Designing a minibinder for NikR

The target is the nickel-responsive transcriptional regulator NikR from Fretibacterium.

Target sequence: MTDKLVRFSVAMPESLFSEFEQRVRRSGRKNRSEALRFLVRRYLAEERWRGDEGEVYGTVTLVYDHHTPGLTRGLTEAQHCHGDVILCSTHIHVDCDTCLECVLLRGGSSRIQGFIEALGRIRGIKSLESVITSGA

Starting binder: SKEEKAIANLIPLAQRQVILTLLDIWGISDEMTDERMEKWLEKGREAAEEIAKKAGVEFEEEFEEVLKERVERVKEVKKEVEEERKRNS

Predicted starting complex, target first:
Amino acid sequence: MTDKLVRFSVAMPESLFSEFEQRVRRSGRKNRSEALRFLVRRYLAEERWRGDEGEVYGTVTLVYDHHTPGLTRGLTEAQHCHGDVILCSTHIHVDCDTCLECVLLRGGSSRIQGFIEALGRIRGIKSLESVITSGA
Amino acid sequence: SKEEKAIANLIPLAQRQVILTLLDIWGISDEMTDERMEKWLEKGREAAEEIAKKAGVEFEEEFEEVLKERVERVKEVKKEVEEERKRNS
Repeated sequence: MTDKLVRFSVAMPESLFSEFEQRVRRSGRKNRSEALRFLVRRYLAEERWRGDEGEVYGTVTLVYDHHTPGLTRGLTEAQHCHGDVILCSTHIHVDCDTCLECVLLRGGSSRIQGFIEALGRIRGIKSLESVITSGA
Repeated sequence: SKEEKAIANLIPLAQRQVILTLLDIWGISDEMTDERMEKWLEKGREAAEEIAKKAGVEFEEEFEEVLKERVERVKEVKKEVEEERKRNS
């Protein structure tokens, strides 16, 4: 059975659209429709893992300025409180102000969601990205 | 084991995620020079290697080729944007 195509319209601020188009060109994607389908699939995949009761695996990568007051304490607390889902992590000083940390995760989806949410509440994080997948 | 296989599948994801995170920051920062970006990407490579080591799996693959391709693509787009600015000034 062939899946039908649906057409719809979207309105957004001009500056947001301009940034989106620049990113599409940098990513090497052929057109806006392809980029949007990729984003929609990614969004739907995130929703599925959030409802999954089984064991999941993933990574979370964060970039931050380690001089930000309270940030290091918040990171330590979040990792301590969620140690059950942390397989391992690595921490790299990217330059004198900026750190990158990548954490490998395994555990229940709700526990991992809680960890990611706790990280998202920490002030001073410049980037927080996660990719989650089903277990073997 | 099942755990070792699951962890090995995470390594390519972690490598890709580190690279994409750094490229996203580079793409939105006027402060990021090509030289600084390459330094950041080398540090990202180090992070990806450390993760594989801590997980007890071999660092496999042509990470270098993927990295080179992405860096070249970003440089091309930056050149196109700069040329557009010159035409509009």

Every structure and change in binding described here is predicted, not measured.

Q: What happens to affinity when A47E is introduced into the binder's second helix? The starting design has no reliable placement on NikR, so A47's contacts are unknown.

A: Predicted affinity falls. This candidate cannot be placed reliably either, leaving no contacts to explain why.

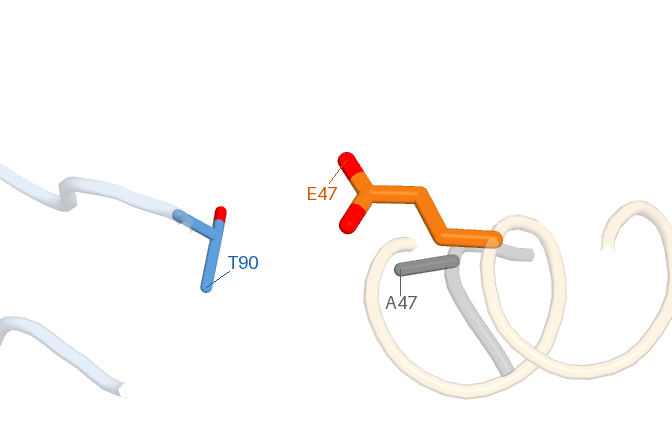
A47E near target T90, with the old side chain gray, the new one orange and the target's residues blue. Each close-up shows one of several predicted models, with close polar atoms joined by dashes; the text counts only contacts that most of the models share.

Q: Does F63Y, in the third helix, give NikR a stronger partner? F63's contacts are likewise unknown.

A: Yes, a far stronger predicted partner, which becomes the parent sequence. The binder now takes a defined position, though Y63 makes no lasting contact with NikR. Its added hydroxyl may act through the binder's own fold.

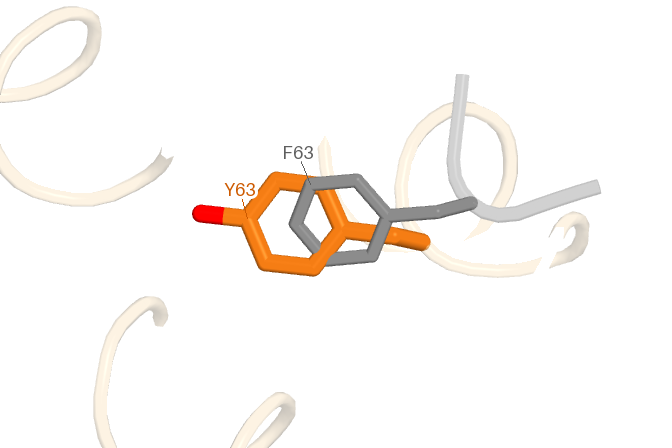
F63Y, with no target residue close enough to draw.

Q: Does a candidate with E3K and I25K, both in the first helix, bind less well than the parent sequence? E3 forms a salt bridge with target R106, and I25 rests against target V63, K126 and S127.

A: Yes, far less well in the prediction. K3 puts a positive charge beside R106, K25 trades packing for a hydrogen bond to the K126 backbone, and binder I7 leaves target L87. Repulsion and lost nonpolar contact could both contribute.

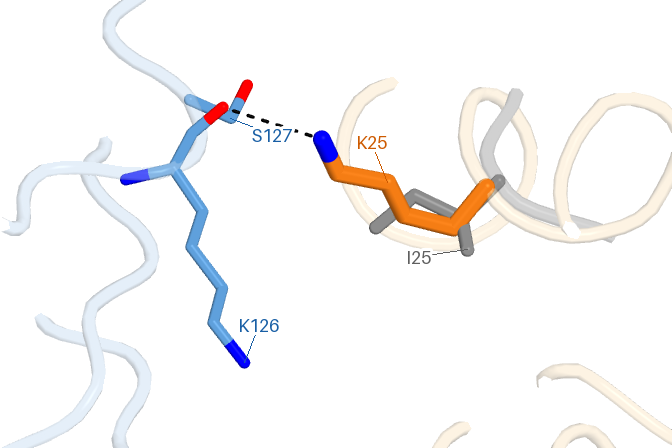
I25K beside target K126 and S127.

Q: Does E80L improve or worsen binding? E80, in the third helix, has no consistent contact with NikR.

A: It greatly worsens predicted binding. L80 finds no partner either, but the binder shifts, separating its A14 from target T59 and its W40 from target D95. Replacing a charge with a greasy side chain may disturb how the helices sit together.

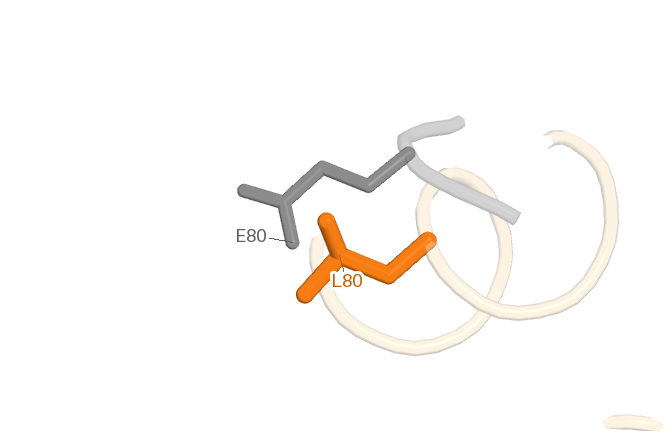
E80L, with no target residue within drawing range.

Q: What happens to affinity with I7L and E82K? I7, in the first helix, leans on target L87, while E82, in the third, has no regular target partner.

A: Computed affinity falls sharply. L7 only grazes L87 and K82 remains unengaged, although binder Q17 gains a hydrogen bond to the backbone of target E129. Leucine's different branching may fit poorly, but the charge reversal could also matter.

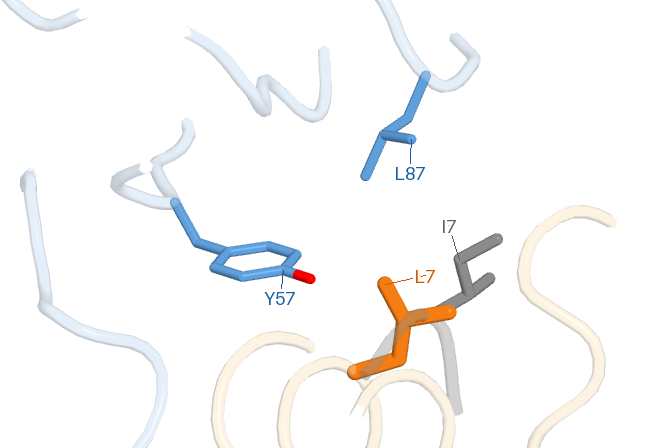
I7L beside target Y57 and L87.

Q: Does L10I make a stronger partner than the parent sequence? L10, in the first helix, lies against Y57 and G58 on a target strand.

A: No, a weaker one is predicted. I10 keeps G58 but loses Y57, suggesting that a side chain branching nearer the backbone reaches the tyrosine less easily.

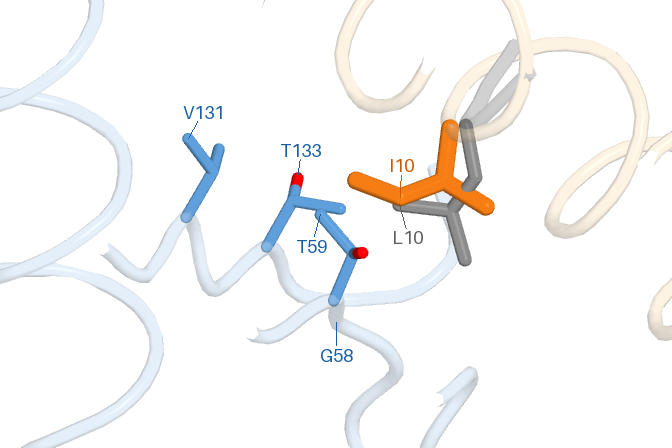
L10I among target G58, T59, V131 and T133.

Q: Does the candidate with L22M and E84D bind less well? L22, in the first helix, touches target L100, and E84, in the third, forms a salt bridge with target R25.

A: Yes, predicted binding is far weaker. The binder no longer has a reliable placement, so its new contacts cannot be read. Methionine's flexibility or aspartate's shorter reach might be responsible.

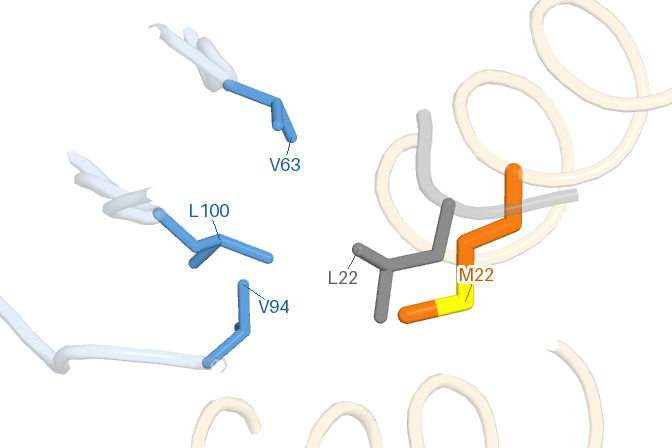
L22M overlaid on the parent's pose, near target V63, V94 and L100.

Q: Do V18I and G27L, both in the first helix, improve or worsen binding? V18 meets target L100, while G27 makes no sustained target contact.

A: They improve modelled binding, and both join F63Y in the parent sequence. I18 reaches target C102 as well as L100, while L27 stays off the interface. The extra carbon at 18 may fill a nonpolar gap, and replacing glycine may steady the helix, but their effects cannot be separated.

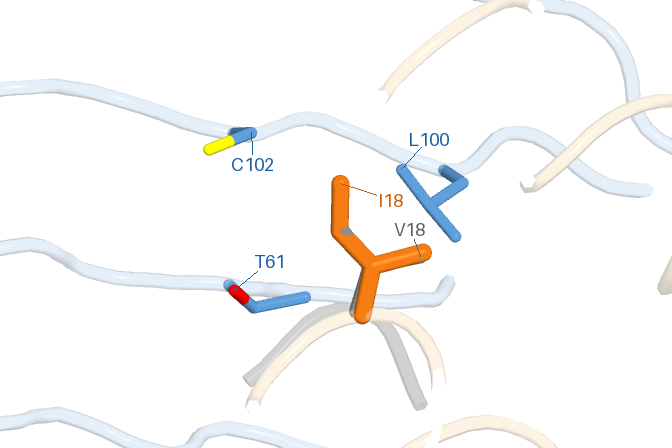
V18I beside target T61, L100 and C102.

Q: What happens to affinity with A6I? A6, early in the first helix, sits against target Y57.

A: Predicted affinity holds about steady, and the parent sequence stays. I6 keeps Y57 and adds target G135, while binder E3 and I25 pick up target Y57 and S127, respectively. These extra contacts bring no evident benefit.

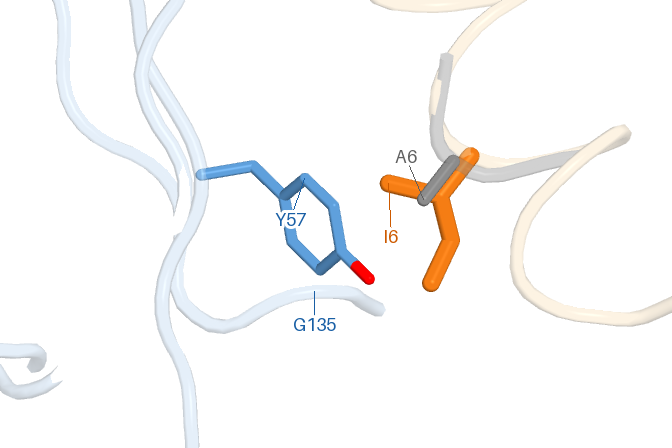
A6I beside target Y57 and G135.

Q: Do L20D and K43L give NikR a stronger partner? L20, in the first helix, has no stable target contact, and K43, in the second, rests on target V94.

A: No, a roughly equivalent one is predicted, and neither replacement is kept. D20 brushes target E129, L43 covers target I92 and V94, and binder Q17 gains hydrogen bonds to target T61 and the T59 backbone. Binder A47 loses I92, so gains and losses may cancel.

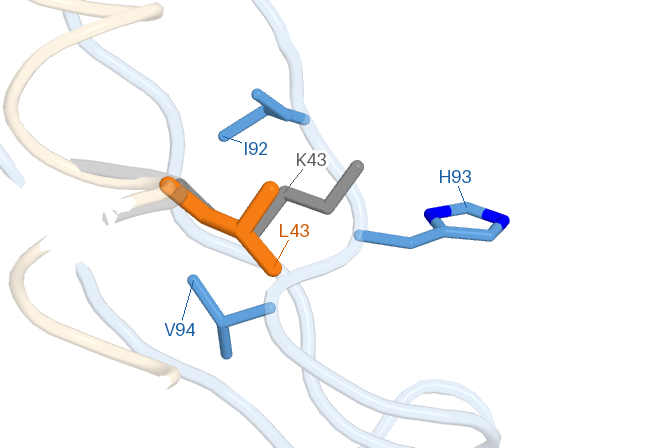
K43L beside target I92, H93 and V94.

Q: Does the A55L candidate bind less well than the parent sequence? A55, in the second helix, only skims target C88 and L104.

A: Yes, it is expected to bind less well. L55 settles against both, but binder I51 and K54 lose C88. The larger side chain seems to displace its neighbors.

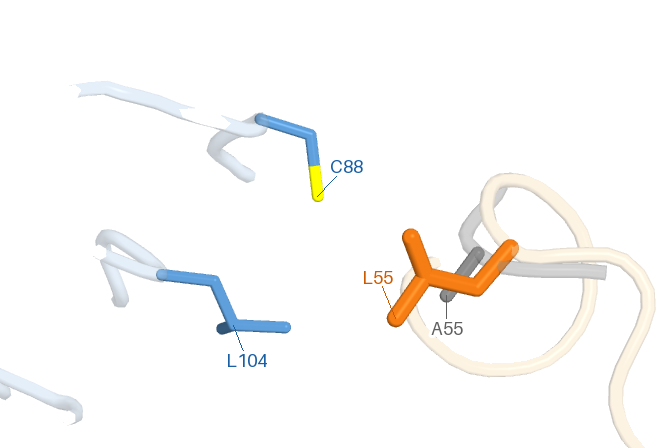
A55L beside target C88 and L104.

Q: Does A6W, replacing the alanine against target Y57, improve or worsen binding?

A: It worsens predicted binding. W6 spreads over target Y57, S134 and G135. Binder T21 and I25 gain target V63 and S127, respectively, while binder K54 loses target C88. Since isoleucine is tolerated here, tryptophan may be just bulky enough to unsettle the fit.

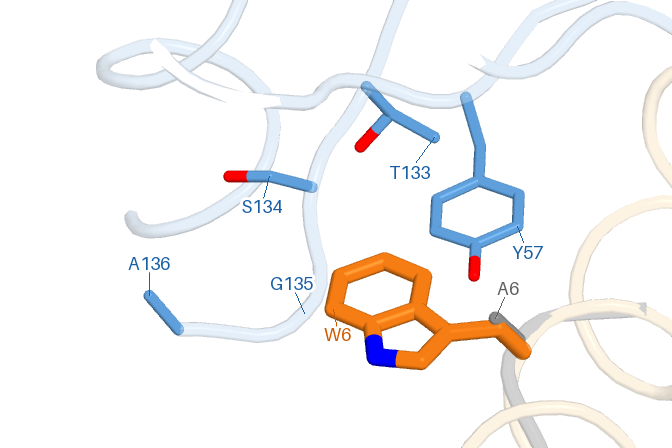
A6W among target Y57, T133, S134, G135 and A136.

Q: What happens to affinity with E46F? E46, in the second helix, lies against target I92.

A: Computed affinity is about unchanged, and the replacement is not kept. F46 also meets I92, but binder A47 no longer does, so the ring may merely substitute for existing packing.

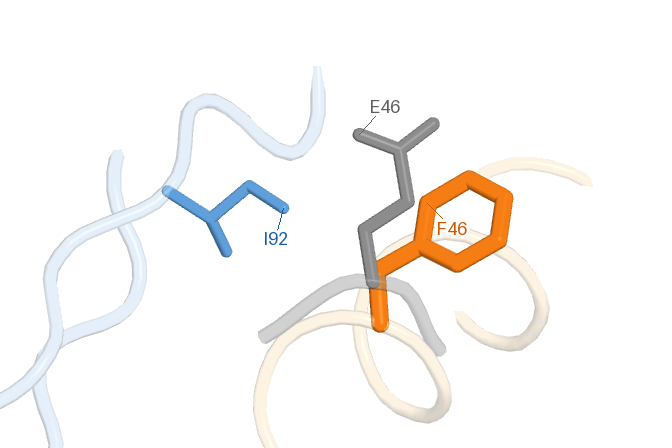
E46F beside target I92.

Q: Do L13F and A14L, in the first helix, make a stronger partner? L13 lightly touches target T59, V131 and T133, and A14 sits on T59.

A: No, the modelled partner is weaker. F13 presses on V131, and L14 reaches target T59, C102 and L104. Binder E3, L10 and Q17 also gain contacts, but binder L22 loses target L100. Added bulk mid-helix may lift a later turn away.

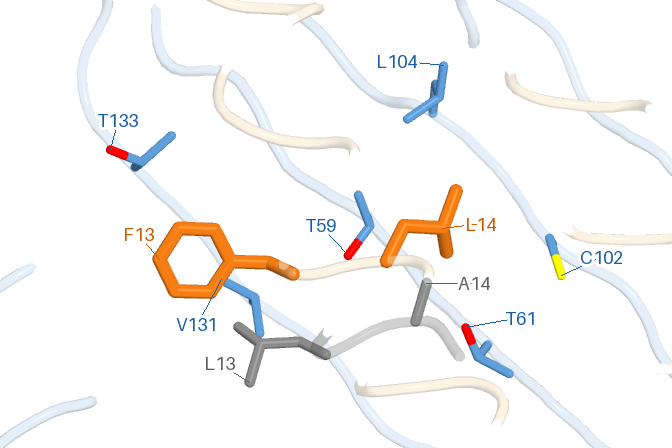
A14L and L13F among target T59, T61, C102, L104, V131 and T133.

Q: Does the candidate with L10M and L22F bind less well? In the parent sequence, L10 now touches target Y57, G58 and L104, and L22 touches target L100.

A: Yes, predicted binding weakens. M10 keeps the same partners and F22 adds target V63 and V94, but binder I18 loses target C102. The ring may pry that neighbor loose, though methionine could share the blame.

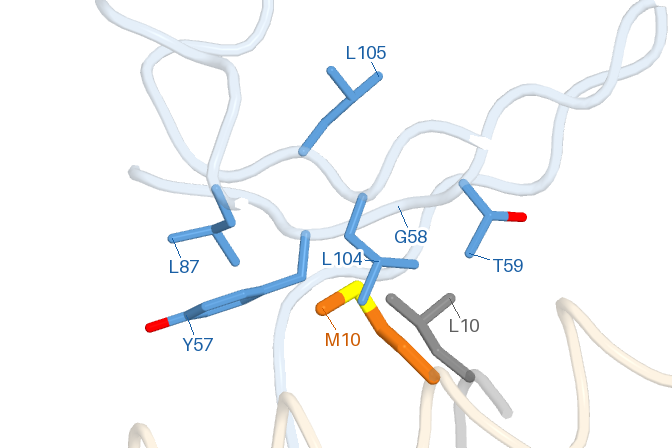
L10M among target Y57, G58, T59, L87, L104 and L105.

Q: Do A14N and I18L improve or worsen binding? A14 rests on target T59, and I18 on target L100 and C102.

A: Neither; the prediction looks neutral, and the parent sequence stands. N14 adds a hydrogen bond to T59, and L18 keeps both partners. Binder W40 gains target V63 while binder L22 loses L100, plausibly an even trade.

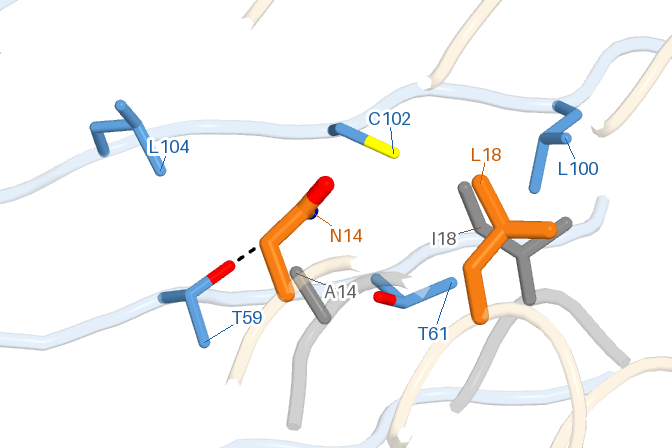
A14N and I18L among target T59, T61, L100, C102 and L104.

The best design carries V18I, G27L and F63Y. It is predicted to bind far better than the start, with a confidently modelled interface.

Final binder: SKEEKAIANLIPLAQRQIILTLLDIWLISDEMTDERMEKWLEKGREAAEEIAKKAGVEFEEEYEEVLKERVERVKEVKKEVEEERKRNS

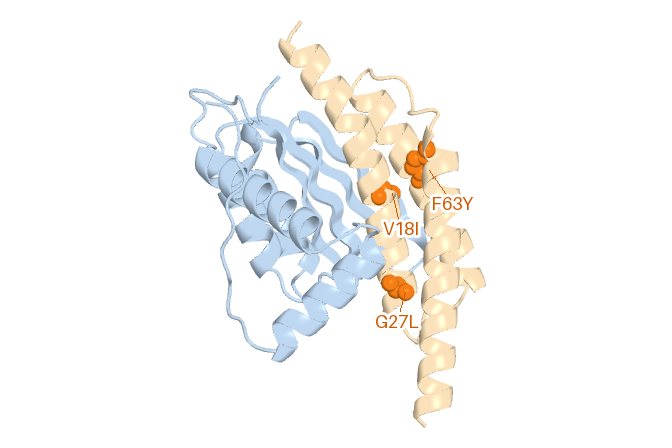
The final complex, with NikR pale blue, the binder pale orange and side chains that differ from the start as orange spheres.

The predictions favor two helices laid across NikR's strands. On the binder's first helix, that means an acidic residue at 3 facing target R106, isoleucine at 7 against target L87, and leucine at 10 against target Y57, G58 and L104. Medium-sized nonpolar residues at 18, 22 and 25 cover the target patch of V63, L100 and C102. Alanine suffices at 6 and 14.

On the second helix, binder R36 and W40 hold target D95 through a salt bridge and a hydrogen bond. Binder K43, E46 and A47 cover target V94 and I92, while binder E50, I51 and K54 engage target C88 through T90. Most of these side chains were never varied alone, so they show a workable arrangement rather than a requirement.

Away from the interface, the predictions favor tyrosine over phenylalanine at 63 and glutamate over leucine at 80. They argue against a positive charge facing target R106, lysine at binder position 25, and bulky replacements that gain contacts at the expense of existing ones.